A glutamate set among nonpolar side chains was the most distinctive residue of this site on a bacterial aromatic ring-hydroxylating dioxygenase alpha subunit. It lay on a strand near helices bearing leucine and valine, while arginines and a lysine gave other parts of the site a positive charge. The binder was a 64-residue miniprotein with three helices. All structures and binding outcomes described here were computed, and none was measured.

Target sequence: MKHATQVALIREIFRAMDRGVPPLADHIACNDVSAYTSAARDARERDVLFRRHPLVVGFSSQVRAPGDFLTEDLTPVPVLVVRNAAGDLRAFVNICRHRGARVVEGCGSGAVRFTCPYHAWSYDTDGRLVTIPDDFGFEGLDRGRHGLIPLPVEEQHGLVWVSPEPRGSVRVGELLGGLGDDLEAYGIASFVHQETRVLRRRMNWKLVSDTFWEAYHLHVLHRKNVGPLFVRNLALFEAFGRCHRLIGVHRSIERLRALPEREWSLVPHATILMNLFPNTVLVMQSDHAEVYRIFPAPDGANESLTAVSLLVPEPGPRWARTMELLIGVVEQDLALGEGIQRSFESGAIAQVTYGRFEPALEHFHRTIREALAAAPGGDARPA

Starting binder: MIFLRLLLDDDDDDDEDYEEFEEFIDKNFDELYDAFLEEFEGGNVNIFSFFEFVVISFLEYKNQ

Co-folded model of the target and the binder:
Amino acid sequence: MKHATQVALIREIFRAMDRGVPPLADHIACNDVSAYTSAARDARERDVLFRRHPLVVGFSSQVRAPGDFLTEDLTPVPVLVVRNAAGDLRAFVNICRHRGARVVEGCGSGAVRFTCPYHAWSYDTDGRLVTIPDDFGFEGLDRGRHGLIPLPVEEQHGLVWVSPEPRGSVRVGELLGGLGDDLEAYGIASFVHQETRVLRRRMNWKLVSDTFWEAYHLHVLHRKNVGPLFVRNLALFEAFGRCHRLIGVHRSIERLRALPEREWSLVPHATILMNLFPNTVLVMQSDHAEVYRIFPAPDGANESLTAVSLLVPEPGPRWARTMELLIGVVEQDLALGEGIQRSFESGAIAQVTYGRFEPALEHFHRTIREALAAAPGGDARPA
Amino acid sequence: MIFLRLLLDDDDDDDEDYEEFEEFIDKNFDELYDAFLEEFEGGNVNIFSFFEFVVISFLEYKNQ
């Protein structure tokens, strides 16, 4: 974010701290428990949010040089992203045109072609079918029509965005709006992917997202962790269309009071959380970025998969401890969230309530409902 | 979190240990933060490494 924006935010933070009251929305809000348990809602979300909406599938540092590639299997459509020989970014459905095997798994570099592990059908880095073993058995096959299915792809701010719908579009600038200026200023595009861990939990994917959208729990749930290092129940919310930013304030921010405003910097004294609609949480820390890509698991509304990725200025073993500590904080939230899922499935309560200091929760759920309602062929009921 | 749990007894005394830890932070925050920045010059300077530094410092304090 620009320095003038940082100064304005720090002034607002100090006003809130001096009053002893966080910024407050005009009203409390509610959400229906069925948003987390309804099979119909779950099916609608998978269609609109995970099949027809652009998704973050990986990072520019994984696909920098010709022959670099990544795969994403957490999406309903399996994705392959590759930097081709000409240096262009390409995305494909990661499904062999012979009999449907995954063509390649994981990430790598220096690929000239992808050879399917089942029957060795091979594709070049533009997805063209280039080799069929014993091709006399395929006489009459139109090979030009049996390449990998291309998907729309855009790389921006160090992130790789793919439409799982082949006829869809990826317009990251429109999705992010004014939030794009903040992402540019953080310099995340120069960061390198260090590590990704996938967490499977018995809870709806939105309960995982919910854990990021308020500072209210930090001093209670995280009291034996980082919680005491934050200003109690203080966070700054701003909407950017369907995206938003939530700023968690570190106690160290008080040290800026002794400095002139021209010397102020926010990032060393804050955890800056961003919702990249619908399912991606980007967290800017003082010396690294964290990316949480949160998916519904195939098994039903009560299971989720979270890809937790660490992006760093320079890769190395010193980040292993950072990842370990980070995962420890996240697991406190997720363990509680599995209990919440069971409580919702009991049917004992029909609604949850958001406080006036929880506007990011209201915004997150409202923008999902609006997207479900706006999509063709949809009845996006409030859950 | 694992680090703090392993170094502090998780049994019946969790609330007492938490209160002592929080009081330690409250009384010593500026000194801890200055010492952290000096110690970690050129290393990891983030909320997680600061937390780890605070826990180590607290355990040293308890052992005196």

At the start, binder helix 2 laid Ile25 against target Pro228 and Leu229 and paired its aspartates with target arginines. Helix 3 brought Ile47, Phe48 and Phe51 around target Val226, with Phe48 reaching the glutamate, Glu290. Each variant was made from the best design so far, called the parent sequence, and compared with it.

## Variant 1

F3D+D26I+F51E made the design far less likely to bind, by the model. Binder Asp26 had formed a salt bridge with target Arg251, Phe51 had rested on target Lys224, Asn225 and Val226, and Phe3 had lacked a regular partner. The variant could not be placed reliably on the target, so its contacts were unknown. Removing an ion pair and putting a carboxylate beside a valine were both plausible costs.

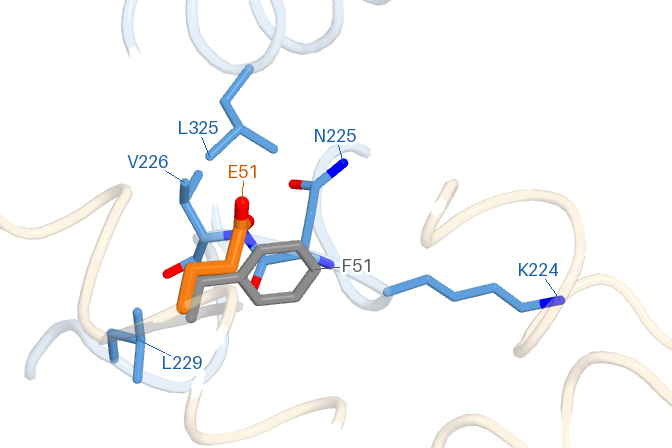
F51E near target Lys224, Asn225 and Val226, with the old side chain gray, the new one orange and target residues blue. Here and below, any dashes link polar atoms that lie close in one sampled model; some don't hold up in repeat predictions, and the text doesn't count them.

## Variant 2

M1D+L6F+Y18T was superior by the score and became the parent sequence. In binder helix 1, Phe6 reached target Lys224, whereas leucine had made no lasting contact. Thr18 in helix 2 kept the tyrosine's contact with Lys224 and added target Arg223. Binder Asp1 stayed free, but the unchanged Phe3 now met target Arg321 and Leu325. Drawing helix 1 into the interface may have helped, since the long stems of lysine and arginine offer a surface for aromatic rings.

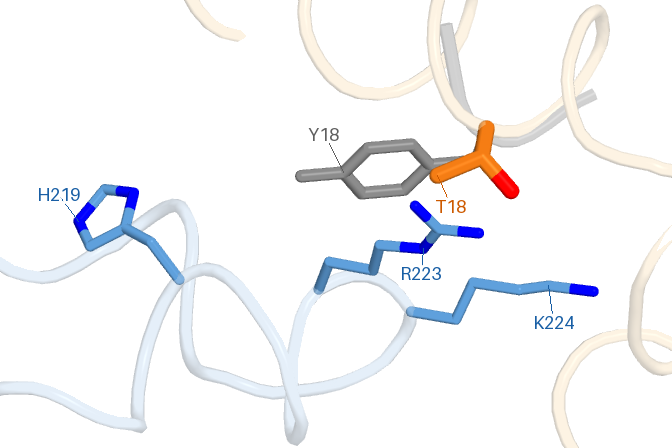
Y18T beside target His219, Arg223 and Lys224.

## Variant 3

G43Y+F48Y+F51W left predicted affinity about the same and was not kept. Binder Tyr48 formed hydrogen bonds to target Gln285 and Glu290 but gave up contact with Val226. Trp51 bonded to the target backbone at Lys224 and Asn225, while Tyr43, in a binder loop, found no stable partner. The new bonds may only have repaid the cost of taking polar groups out of water.

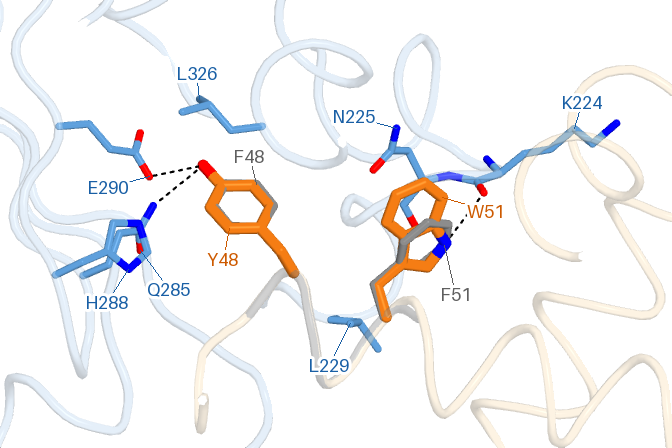
F48Y+F51W with target Lys224, Asn225, Gln285 and Glu290.

## Variant 4

F29Q+F48W+F51H was expected to reduce affinity, and the parent sequence stood. Binder Gln29 hydrogen-bonded to target Arg251 but lost the phenylalanine's contact with Ser252. Trp48 bonded to target Glu290, and His51 to the backbone of target Lys224 and Asn225. Every changed residue thus gained hydrogen bonding, yet the design lost ground. The loss of nonpolar surface at binder positions 29 and 51 was one possible cause.

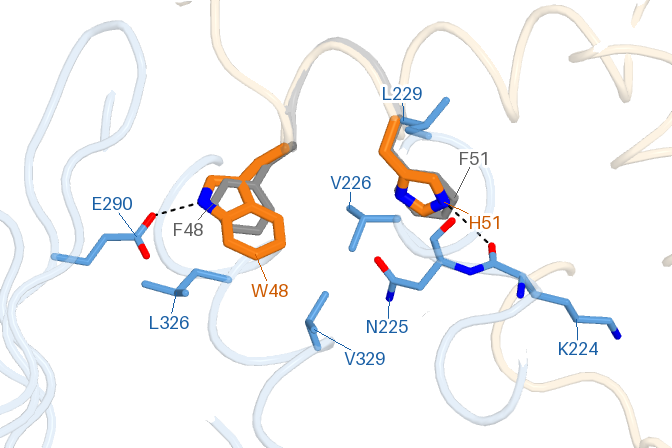
F48W+F51H among target Lys224, Asn225, Val226 and Glu290.

## Variant 5

Y33D+F51Y proved inferior by the score and was dropped. Binder Tyr33 had lain across target Ser252 and Arg255. Aspartate replaced that packing with a salt bridge to Arg255, but binder Asp30 lost its own bridge to the same arginine. Tyr51 kept the phenylalanine's contacts and added a hydrogen bond to the target Lys224 backbone. One reading was that helix 2 had surrendered an aromatic contact merely to relocate an ion pair.

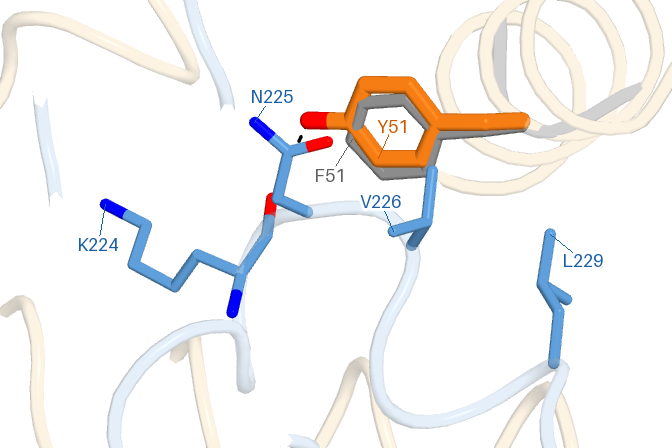
F51Y against target Lys224, Asn225 and Val226.

## Variant 6

With D9S+D15E+F51L, the design was about as likely to bind, by the model, and the parent sequence was retained. Binder Ser9 preserved a backbone hydrogen bond to target Lys224, whereas Glu15 lost the aspartate's salt bridge to target Arg223. Leu51 exchanged target Lys224 for Leu229 while staying on Asn225 and Val226, which suggested that this position did not require a ring.

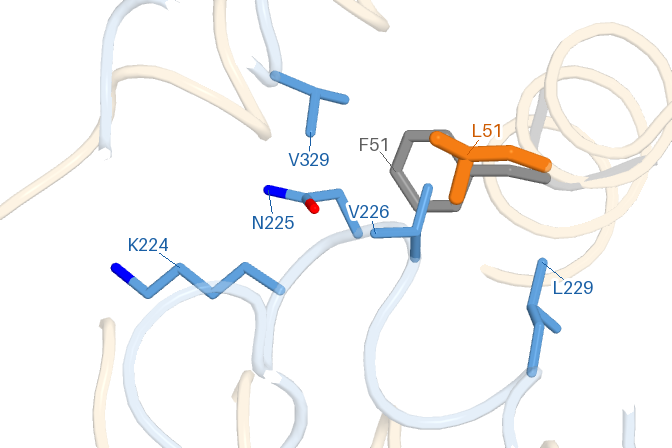
F51L with target Asn225, Val226 and Leu229.

## Variant 7

T18D+I47W+F48R was expected to reduce affinity sharply and was discarded. Salt bridges did form, from binder Asp18 to target Arg223 and from binder Arg48 to target Glu290. However, Arg48 lacked the phenylalanine's contacts with target Val226, His288 and Val329, and Trp47 lacked the isoleucine's contact with target Leu229. Pairing with the glutamate probably could not compensate for lost packing and a charge in largely nonpolar surroundings.

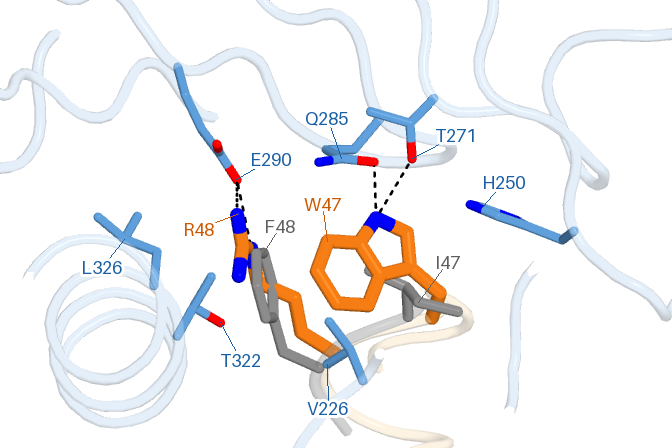
I47W+F48R near target Val226, His250, Glu290 and Leu326.

## Variant 8

D14E+N44D was roughly equivalent by the score and was not adopted. Both changes lay in binder loops. Glu14 lost the aspartate's salt bridge to target Lys224. Asp44 traded hydrogen bonds to target Arg318 and Thr322 for a salt bridge with Arg318, but also sat close to target Asp287, so attraction and repulsion may have cancelled.

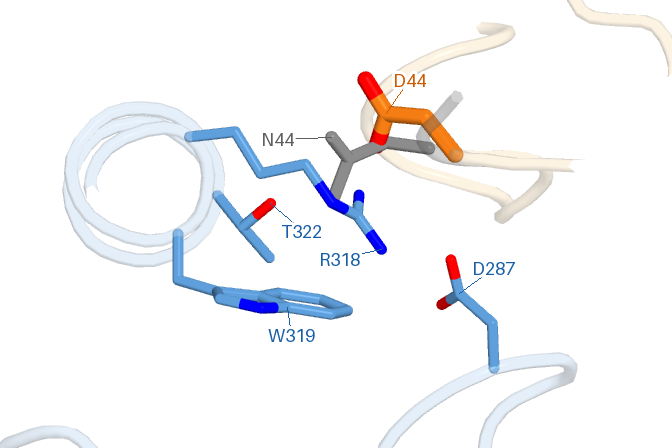
N44D with target Asp287, Arg318 and Thr322.

## Variant 9

D26L+F48I made binding less likely, by the model, and went no further. Binder Leu26 still touched target Arg251 but could not pair with its charge. Ile48 lay against target Thr322, Leu325 and Leu326, no longer reaching Val226, His288, Glu290 or Val329, and nearby binder Asn44 lost its hydrogen bonds to the target. Hydrophobicity without reach seemed insufficient at position 48, although the missing salt bridge could also have mattered.

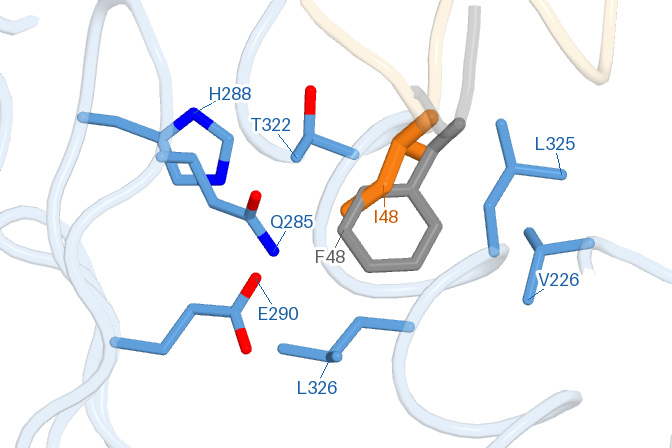
F48I with target Glu290, Thr322, Leu325 and Leu326.

## Variant 10

F3V+F48W was expected to enhance affinity, and both changes were carried forward. Binder Trp48 retained most of the phenylalanine's packing, exchanged target His288 for Thr322, and hydrogen-bonded to Glu290. An indole, with its broad nonpolar face and NH donor, appeared well matched to this mixed pocket. Val3 only grazed target Arg321 and Leu325, where Phe3 had rested, but binder Leu4 and Leu7 gained contacts with target Glu324 and Asn225, respectively. Trp48 had also been present in variant 4, so the accompanying changes evidently mattered.

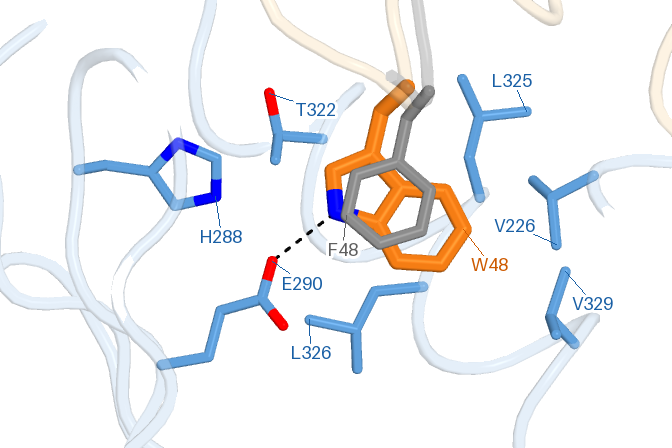
F48W among target Val226, Glu290, Thr322 and Val329.

## Variant 11

N44S+W48N+E52W was inferior by the score to the new parent sequence and was set aside. Of the tryptophan's target partners, binder Asn48 kept only Leu325. Trp52 leaned on target Arg321 without the salt bridge that Glu52 had made, while Ser44 hydrogen-bonded to target Arg318. Emptying the pocket was a likely penalty, perhaps compounded by the lost ion pair.

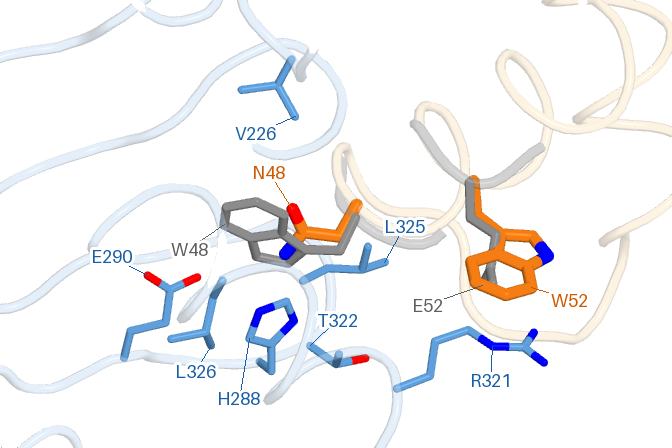
W48N+E52W near target Glu290, Arg321 and Leu325.

## Variant 12

L8N+V45R+F51L gave a design more likely to bind, by the model, and it became the parent sequence. Binder Leu51 touched target Leu229 in place of Leu325 and remained on Asn225 and Val226. Arg45 kept the valine's backbone hydrogen bond to target Ser286, and Asn8, like the leucine before it, only brushed the target. These contacts did not clearly explain the gain, and F51L had earlier been part of a neutral variant.

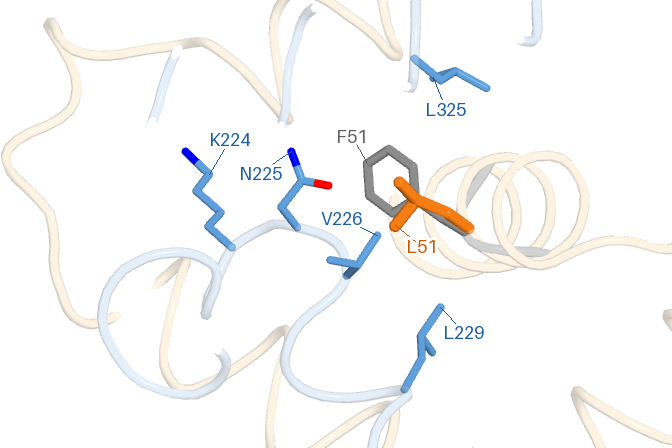
F51L beside target Val226, Leu229 and Leu325.

## Variant 13

D30S+Y33W had little effect on expected affinity and was not retained. Binder Trp33 covered target Ser252 and Arg255 as tyrosine had. Ser30 lost the salt bridge to Arg255 but kept the backbone hydrogen bond. That charge appeared dispensable, possibly because binder Asp34 also paired with the arginine.

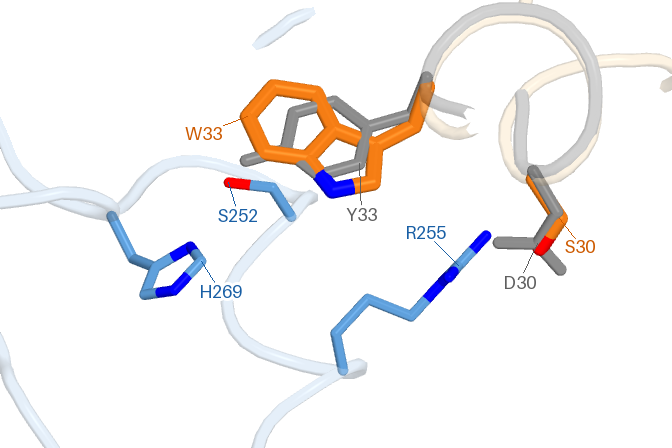
D30S+Y33W with target Ser252, Arg255 and His269.

## Variant 14

D1H+F6H+E22F came out inferior by the score. Binder Phe22 extended the glutamate's contact with target Arg223 to His219 and Pro228. Meanwhile, His1 lost the salt bridge that Asp1 had by then formed with target Arg321, and His6 hydrogen-bonded to target Lys224 without the phenylalanine's packing. Binder Leu7 also lost its backbone bond to target Gln332. A loosening around helix 1 may have outweighed the added surface.

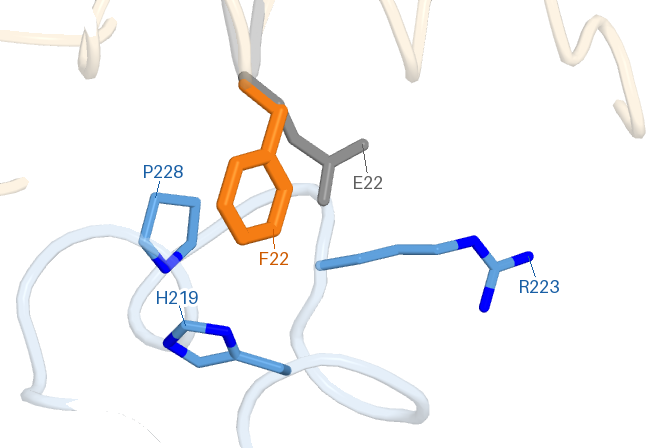
E22F near target His219, Arg223 and Pro228.

## The resulting design

Variant 12 was the best overall and was far superior to the start by the score, with a confidently predicted interface. It carried M1D+F3V+L6F+L8N+Y18T+V45R+F48W+F51L.

Final binder: DIVLRFLNDDDDDDDEDTEEFEEFIDKNFDELYDAFLEEFEGGNRNIWSFLEFVVISFLEYKNQ

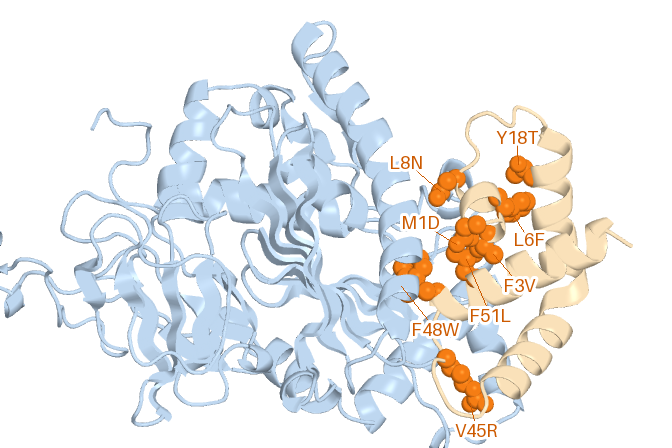
The final complex, with the target pale blue, the binder pale orange and side chains that differ from the start as orange spheres.

## What the target favored

Because changes always came in groups, preferences at single positions remained inferences. The predictions favored a large aromatic residue at binder position 48, particularly a tryptophan that spanned target Val226, Leu325, Leu326 and Val329 while bonding to Glu290. Beside it, the best design covered target Leu229 with nonpolar Ile25, Ile47, Phe50 and Leu51.

Around this core, the predictions favored keeping binder Asp26 opposite target Arg251, aromatic rings at positions 29 and 33 over target Ser252, Phe6 and Thr18 against target Lys224, and acids at positions 1 and 52 near target Arg321. They disfavored variants with arginine, isoleucine or asparagine at position 48, or glutamate, histidine or tyrosine at position 51. The trade to avoid, by the model, was giving up broad nonpolar packing to gain a hydrogen bond or salt bridge.